A Two-Helix Minibinder Against a Bacterial Cyclic Nucleotide-Binding Protein

The starting design was a 64-residue minibinder whose two helices lay against a bacterial cyclic nucleotide-binding domain-containing protein. The first helix followed a largely hydrophobic, helical surface, while the second reached across the target's strands. All structures were modeled, so every binding effect below is a prediction rather than a measurement.

Target sequence: MKKKKDISGPLTRQMMKGDIVCAAGEHDSSLYIIHSGRLLVFVTDGTKVTPLAYLGEGEYIGELSFFDGEPRSAHVICVEDSTLIEIPVSEIQKQFPDWLVTMAKSITQKLRNSSELIRQKGIRKQNVETIKPLTIEEQRDYYRFLQGYLQDNPLSPHE

Starting binder: SFPEIILMILPNLLITYLLLQKILNGNNSEEEIRELIRELERSRRRPRRRFREFFRELEEEEEQ

Folding the sequences together gives this model.
């Protein structure tokens, strides 16, 4: 069934625990704001799932891709039933003058460059490992949910 | 209806960039880096009050 909530503003998305919000490599650039629930940002290397951050009510995700159009760099899963407000990237061009959009893209690219330099220097690894490791069950379940999502939403390697 | 969302996030992008510059350019101890990372996390959560107001406004319009 199609949802008919995106005619005049942000889309409200009802998500269940285990639902994938987005996957690394996807070109979906929507901004998400968490109305309720809890999300996990994670990356994979083969079958290994590495958690990066938990996000809750009033936090946002996907802002870098939203502003600069680059593909998602991580996967996001709902670890609780969640309600998200989705703002498609097309809404920014409809609502804002070009100079503001250009400024946002510029700030975003500078932020990505700074983050990359921090990673290259190893600064963040020393001070960021505060997230509890996933249990074996969580590792298995999140990987399985991601695989199911990617089967239904394949990445395009030529894009 | 989205100008408010952008106005809530853009300053936080700039603040985040400036904090990362402090991490990159300073002679920081491990404790100082930890504090800067906590400040990054606080900055990301700063708009929560305004977002709750926005959510309430959306809910009022949907009750029609």
């Amino acid at each position: 069934m199609k949802k008919k909530k995106d005619i005049s503003g942000p889309l409200t998305r009802q998500m269940m625990k285990g639902d994938i919000v987005c996957a690394a490599g996807e070109h979906d650039s929507s901004l998400y704001i968490i109305h309720s629930g809890r999300l996990l940002v994670f990356v994979t290397d083969g079958t290994k799932v590495t958690p990066l951050a938990y996000l809750g009510e009033g936090e946002y995700i996907g802002e870098l891709s939203f502003f600069d159009g680059e593909p998602r760099s991580a996967h996001v899963i709902c670890v609780e039933d969640s309600t998200l407000i989705e703002i498609p990237v097309s809404e920014i061009q409809k609502q804002f003058p070009d100079w503001l959009v250009t400024m946002a893209k510029s700030i975003t690219q500078k932020l990505r460059n700074s983050s990359e330099l921090i990673r290259q220097k190893g600064i963040r690894k020393q001070n960021v490992e505060t997230i509890k490791p996933l249990t074996i069950e969580e590792q298995r379940d999140y990987y399985r949910f991601l695989q199911g999502y990617l089967q239904d939403n394949p990445l395009s390697p030529h894009e | 209806s989205f100008p408010e969302i952008i106005l809530m996030i853009l300053p936080n992008l700039l603040i985040t960039y400036l904090l990362l510059q402090k991490i990159l350019n300073g002679n920081n101890s491990e404790e100082e880096i930890r504090e800067l990372i906590r400040e990054l996390e606080r900055s990301r959560r700063r708009p929560r009050r305004r977002f709750r107001e926005f959510f309430r406004e959306l809910e009022e319009e949907e009750e029609q």

Substitutions were always made in the binder, and each variant was compared with the baseline, the best design up to that point.

The first variant changed Ile33 to Ser, at a second-helix position touching the target's Ile123. Predicted binding stayed about level. Serine made no steady contact, suggesting that the original one was dispensable, although new contacts elsewhere may have compensated.

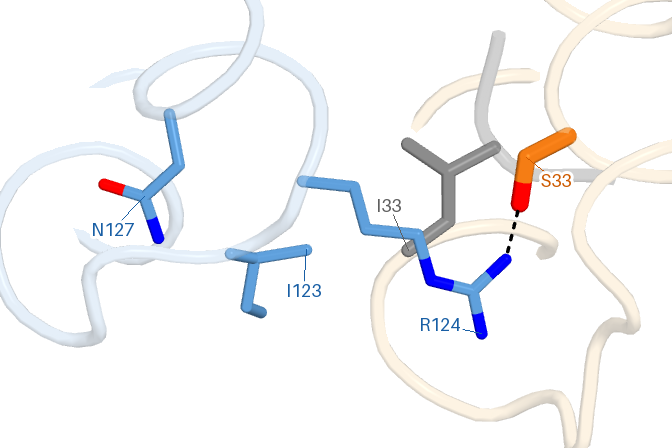
Ile33 to Ser near target Ile123, with the old side chain gray, the new one orange and target residues blue. Throughout, dashed lines are the polar contacts of just the one model drawn; a bond that most other predictions lack is treated as absent in the text.

Next came Leu14 to Glu and Phe55 to Gln. Leu14 grazed the target's Ile107, while Phe55 rested on its Ile33, His35 and Ile85. The mutant's predicted binding was greatly diminished, and no reliable pose emerged. Both substitutions put polar groups near hydrophobic surface, so either could have been responsible.

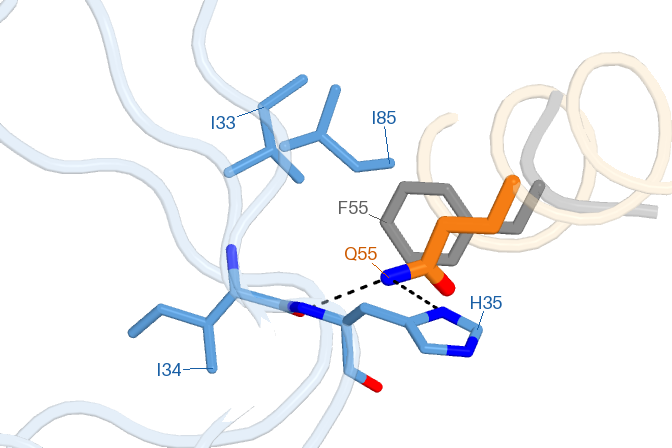
Phe55 to Gln, with target Ile33, His35 and Ile85.

Tyr17, which lay against the target's Lys110 and Ser114, was changed to Trp. This made predicted binding stronger, and the variant became the baseline. Tryptophan kept the Lys110 contact and hydrogen-bonded to Ser114. Its broad ring, carrying an NH donor, plausibly suited this partly polar patch.

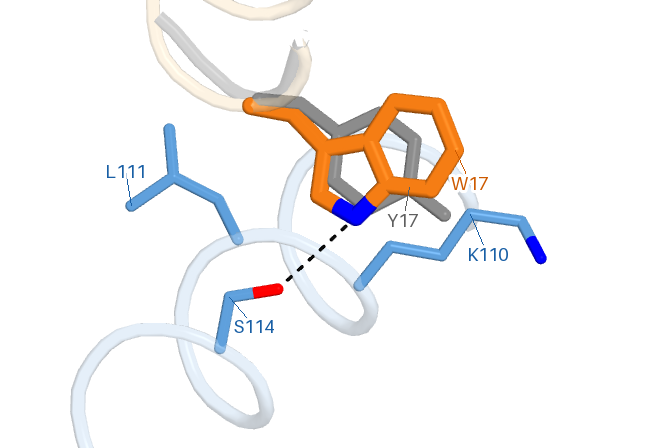
Tyr17 to Trp, with target Lys110, Leu111 and Ser114.

Arg45 to Ser altered a residue that formed a salt bridge with the target's Glu59. For this variant, modeled binding deteriorated. Serine scarcely reached the glutamate, and the lost charge pair was the likely cause.

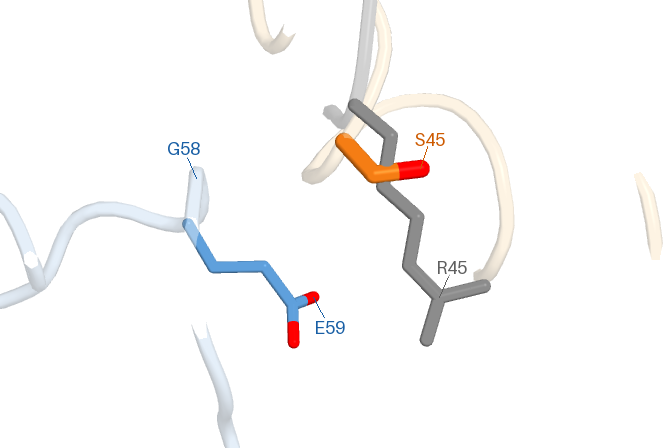
Arg45 to Ser, with target Gly58 and Glu59.

Pro3, resting on the target's Gln95 and Phe96, was changed to Arg. Once arginine was introduced, the predicted interaction was essentially unaltered, and the baseline stood. Arginine touched the same two residues, apparently serving as well as proline.

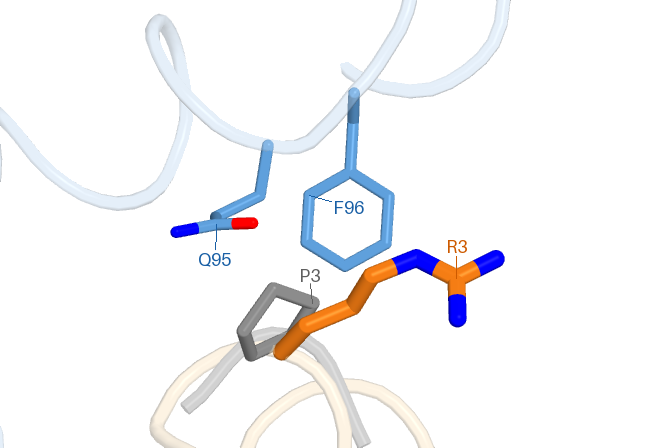
Pro3 to Arg, with target Gln95 and Phe96.

Leu20 to Tyr, Ile37 to Phe and Phe54 to Trp came together. On the target, Leu20 had touched Ser114 and Ile118, Ile37 had brushed Gln126, and Phe54 had met Ile85. Predicted binding went up, and all three were carried forward. Tyr20 added target Leu111 and Ser115, Phe37 reached Ile123 and Lys125, and Trp54 added Ile33. The larger rings probably covered more surface, though their separate contributions were unknown.

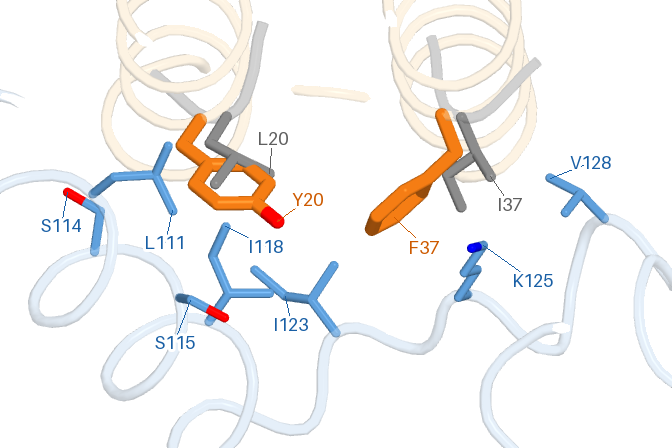
Leu20 to Tyr and Ile37 to Phe, with target Leu111, Ser115, Ile118 and Ile123.

Phe2 to Ile was paired with Arg34 to Glu. Phe2 had contacted the target's Pro10, Ile87 and Glu91, and Arg34 its Asn127. Modeled binding was roughly preserved, and neither was adopted. Ile2 traded target Ile87 for Gly9, while Glu34 only grazed Asn127. Neither original side chain seemed essential in this baseline.

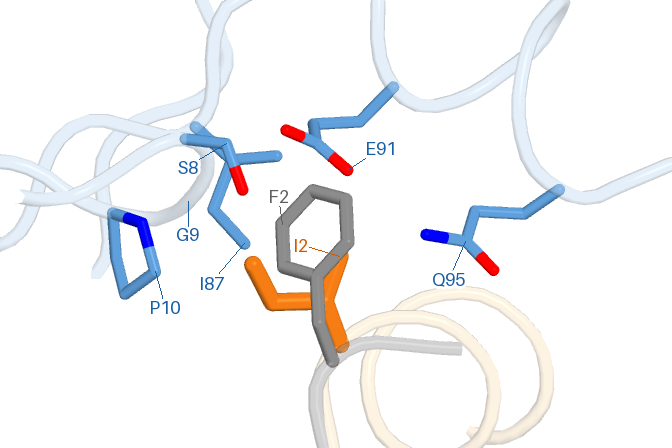
Phe2 to Ile, with target Gly9, Pro10, Ile87 and Glu91.

Pro3 to Arg returned, beside the target's Gln95 and Phe96, along with Glu41 to Arg, at a position lacking steady contact. The pair made predicted binding stronger and became the baseline. Arg41 hydrogen-bonded to target Asn127 and Thr130, and the binder's Arg34 gained a salt bridge to target Glu129. Since Arg3 alone had been neutral on an earlier baseline, Arg41 was the likelier contributor.

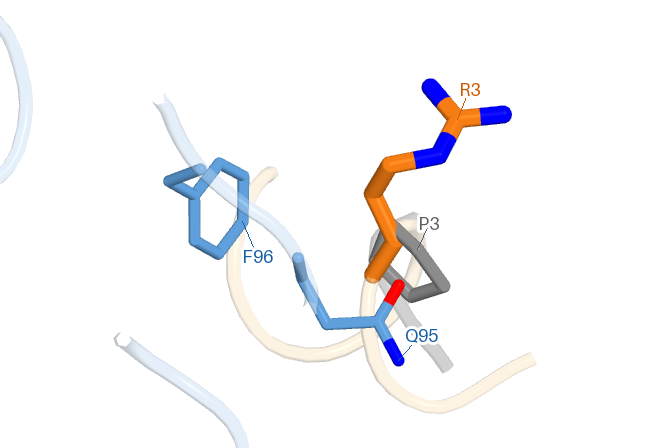
Pro3 to Arg, with target Gln95 and Phe96.

Another variant combined Tyr20 to Arg, Ile33 to Tyr and Glu59 to Trp. Tyr20 had covered the target's Leu111, Ser114, Ser115 and Ile118, Ile33 had touched its Gln126, and Glu59 had hydrogen-bonded to its His35. Predicted binding deteriorated sharply, leaving no dependable pose. A charge beside hydrophobic residues, added bulk or the loss of that hydrogen bond could each have contributed.

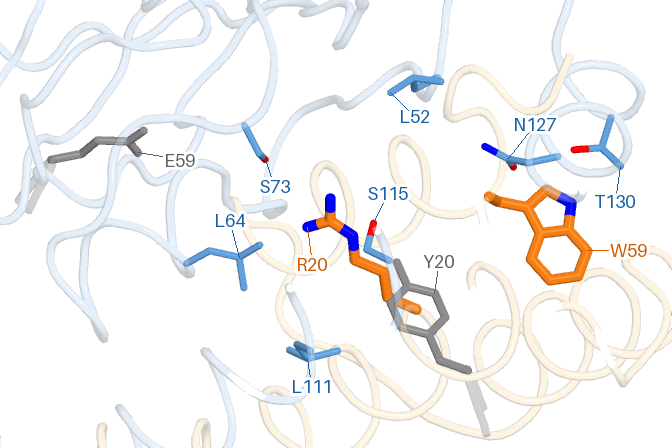
Glu59 to Trp and Tyr20 to Arg, overlaid on the baseline pose, with target Leu111, Ser115 and Asn127.

Ile6 to Leu, Arg34 to Gln and Arg50 to Lys followed. Ile6 had sat against the target's Phe66, Phe67 and Phe96, Arg34 had paired with its Glu129, and Arg50 had no steady partner. Once these were introduced, the modeled interaction weakened. Leu6 lost target Phe67, Gln34 gave up the salt bridge, and Lys50 remained unengaged, pointing tentatively to the first two.

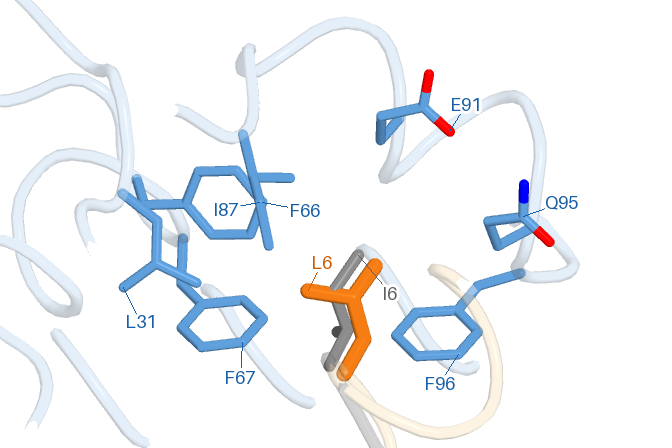
Ile6 to Leu, with target Phe66, Phe67, Gln95 and Phe96.

Arg3 to His, Leu13 to Lys and Thr16 to Asn all lay in the first helix. On the target, Arg3 had touched Gln95 and Phe96, Leu13 had met Phe67 and Leu111, and Thr16 had met Leu111. Predicted binding fell steeply, and the binder could not be placed with confidence. Burying a lysine is costly, making position 13 a plausible but unproven cause.

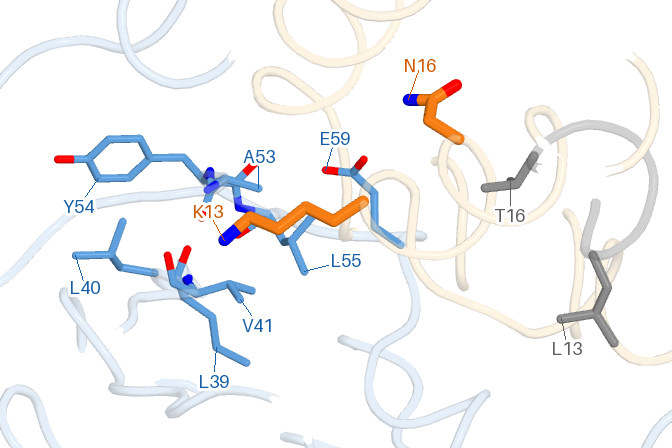
Leu13 to Lys and Thr16 to Asn, overlaid on the baseline pose, with target Leu39, Val41 and Tyr54.

Leu58, only lightly touching the target's Ile7 and Ile85, was changed to Gln. The mutant's predicted binding was diminished. Glutamine held no steady contact, and several distant contacts shifted. So small a local loss did not readily explain the result.

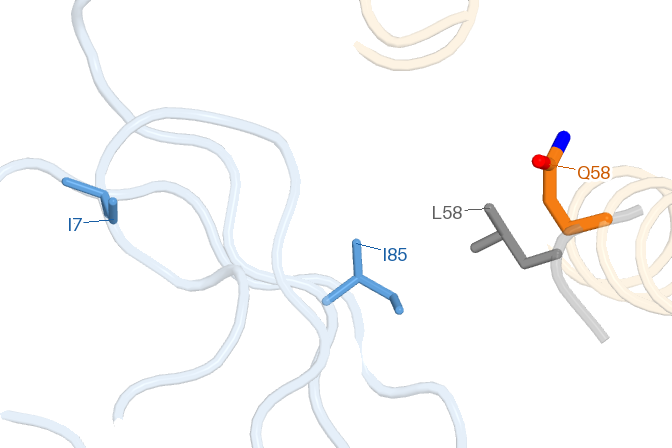
Leu58 to Gln, with target Ile7 and Ile85.

Ile5 to Leu was combined with Leu7 to Thr. Ile5 had rested on the target's Ile33 and Ile87, and Leu7 on its Phe96. Together they made predicted binding much weaker. Leu5 kept both partners, whereas Thr7 barely reached Phe96. Reduced hydrophobic cover may have mattered, but these modest changes hardly accounted for the size of the drop.

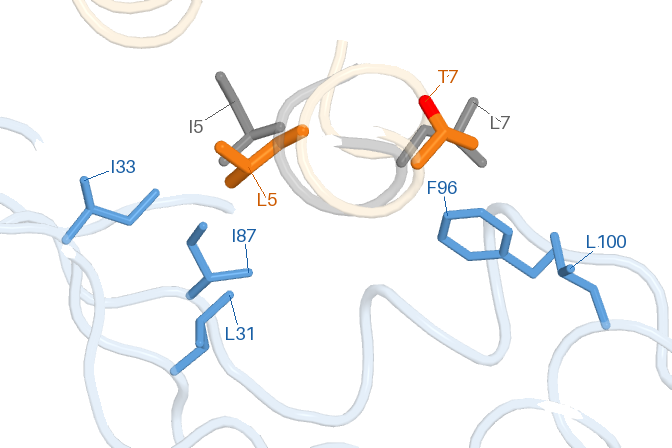
Ile5 to Leu and Leu7 to Thr, with target Ile33, Ile87 and Phe96.

The next variant carried Leu13 to Gln, Arg34 to Gln and Phe55 to Leu. Leu13 had contacted the target's Phe67 and Leu111, Arg34 its Glu129, and Phe55 a strand patch around its His35. Modeled binding deteriorated. Gln13 kept its partners and hydrogen-bonded to target Thr108, Gln34 exchanged the salt bridge for backbone hydrogen bonds, and Leu55 retained only target Ile33 and His35. The new hydrogen bonds apparently did not repay the losses.

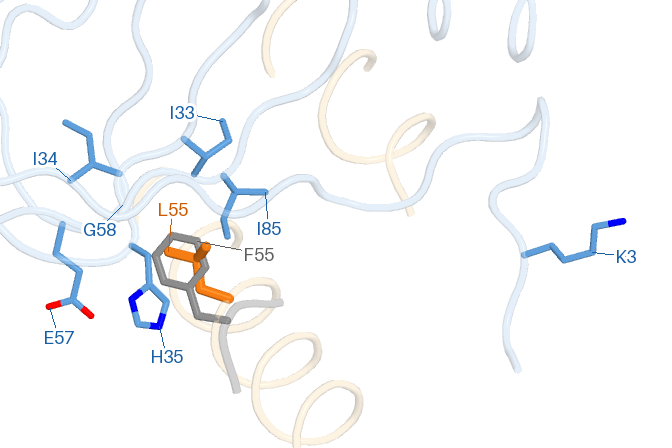
Phe55 to Leu, with target Ile33, Ile34, His35, Gly58 and Ile85.

Ile6 to Leu and Arg34 to Gln were then tried as a pair, revisiting the contacts with the target's three phenylalanines and Glu129. Once they were introduced, the predicted interaction weakened. Target Phe67 and the salt bridge were again lost. Lys50 was therefore not needed for the earlier decline, though these two remained unseparated.

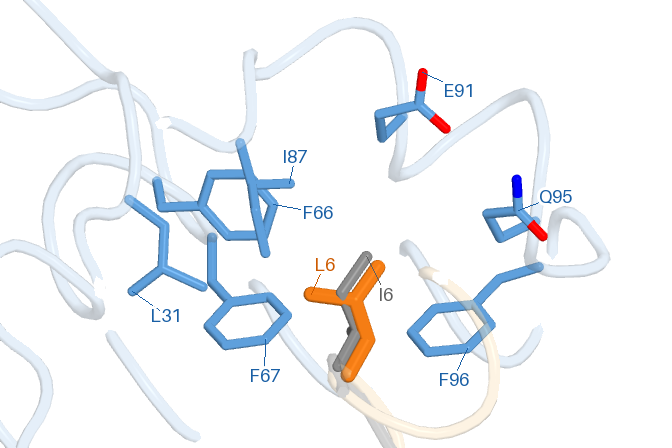
Ile6 to Leu, with target Phe66, Phe67, Ile87 and Phe96.

Leu58 to Arg accompanied Glu59 to Asp. Leu58 had brushed the target's Ile7 and Ile85, while Glu59 had lain against its Lys5 and Ile7 and bonded to His35. Predicted binding went down. Arg58 hydrogen-bonded to target Thr12, and the shorter Asp59 kept only His35. As with glutamine earlier, a polar residue may have suited position 58 poorly.

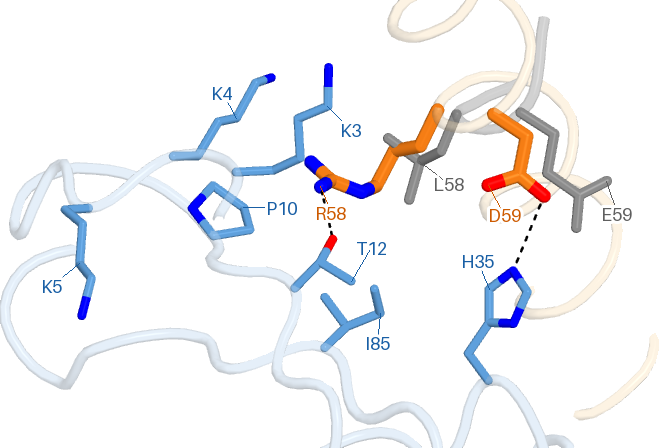
Leu58 to Arg and Glu59 to Asp, with target Lys5, Thr12, His35 and Ile85.

Phe37 to Thr was joined by Glu59 to Gly. Phe37 had covered the target's Ile123, Gln126 and Asn127, and Glu59 its Lys5, Ile7 and His35. The mutant's predicted binding was greatly diminished. Thr37 just grazed target Val128 and Gly59 target Lys5, so two separate patches were lost. Glycine may also have loosened the helix.

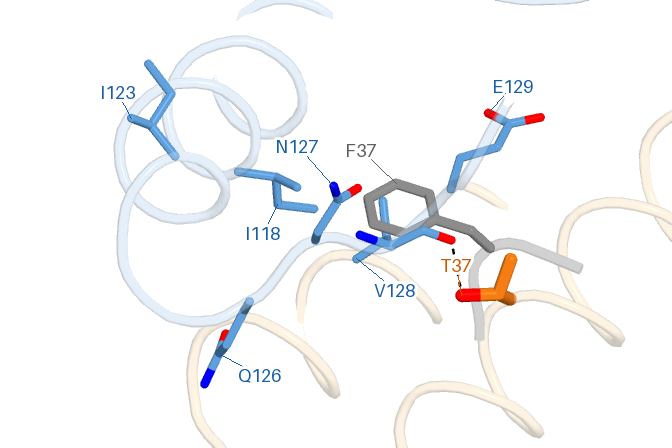
Phe37 to Thr, with target Ile123, Gln126, Asn127 and Val128.

Leu13 to Asp and Phe55 to Met altered the contacts with the target's Phe67 and Leu111 and with the patch around its His35. They made predicted binding far weaker, with no trustworthy pose. Both variants with a charge at position 13 lost their pose while the glutamine variant did not, suggesting that charge was especially costly there, although each carried other substitutions.

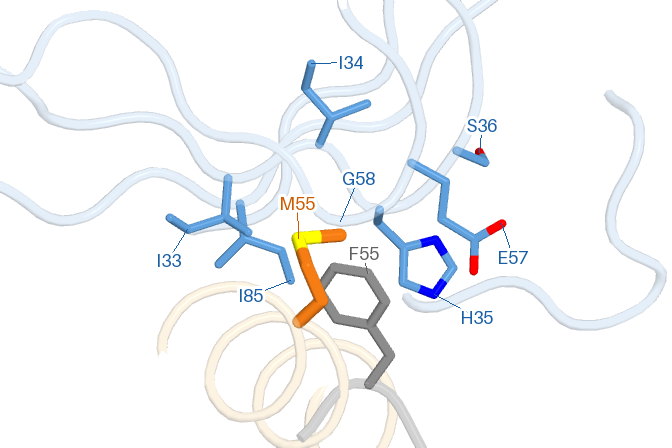
Phe55 to Met, overlaid on the baseline pose, with target Ile33, His35 and Ile85.

Ile5 to Leu was also paired with Arg48 to Leu. Ile5 had touched the target's Ile33 and Ile87, and Arg48 had hydrogen-bonded to the backbone of its Glu57. For this variant, modeled binding deteriorated. Leu5 lost target Ile87, and Leu48, whose side chain cannot donate a hydrogen bond, touched only target Gly58. Either loss could have mattered.

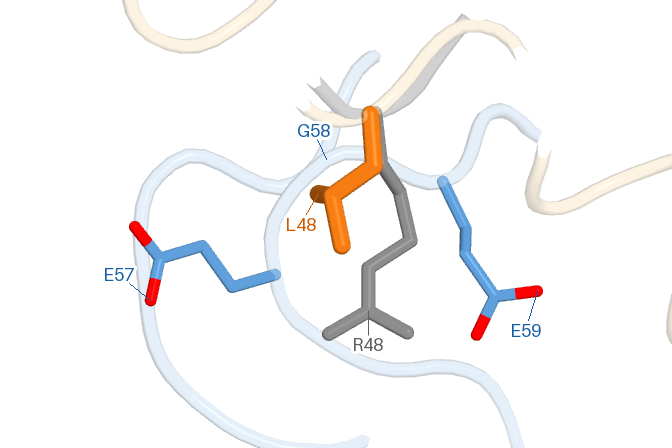
Arg48 to Leu, with target Glu57, Gly58 and Glu59.

The best design overall carried Pro3 to Arg, Tyr17 to Trp, Leu20 to Tyr, Ile37 to Phe, Glu41 to Arg and Phe54 to Trp. It was predicted to bind far better than the start, with a confidently modeled interface.

Final binder: SFREIILMILPNLLITWLLYQKILNGNNSEEEIRELFRELRRSRRRPRRRFREWFRELEEEEEQ

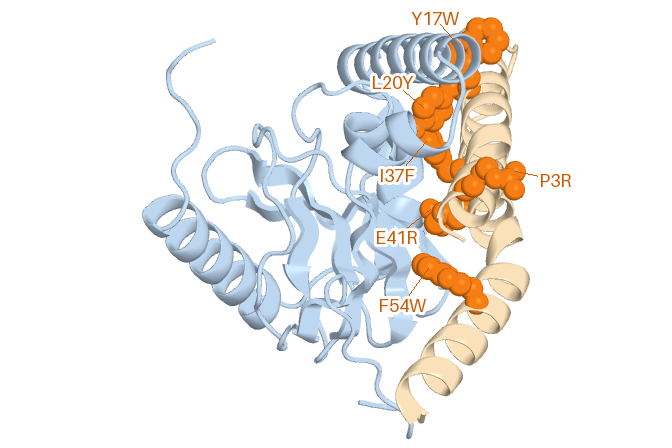
The final complex, with the target pale blue, the binder pale orange and side chains differing from the start as orange spheres.

The predictions favored a hydrophobic first-helix face, with binder Ile5, Ile6, Leu7, Ile9, Leu10 and Leu13 covering the target's Ile87, Phe66, Phe67, Phe96 and Leu111. They favored aromatics at binder positions 17 and 20 near target Ser114, at 37 near target Ile123, and at 54 and 55 over the strands. Long polar side chains completed the interface, with binder Arg41 reaching target Asn127 and Thr130, Arg45 and Arg48 reaching the target's Glu57 to Glu59 stretch, and the binder's Glu59 meeting target His35.

The predictions disfavored serine at binder position 45 and glutamine at 58. From combined substitutions, and so less certainly, they also argued against charge at 13, small side chains at 37 and 59, and replacing Phe55 or exchanging Ile5 or Ile6 for leucine.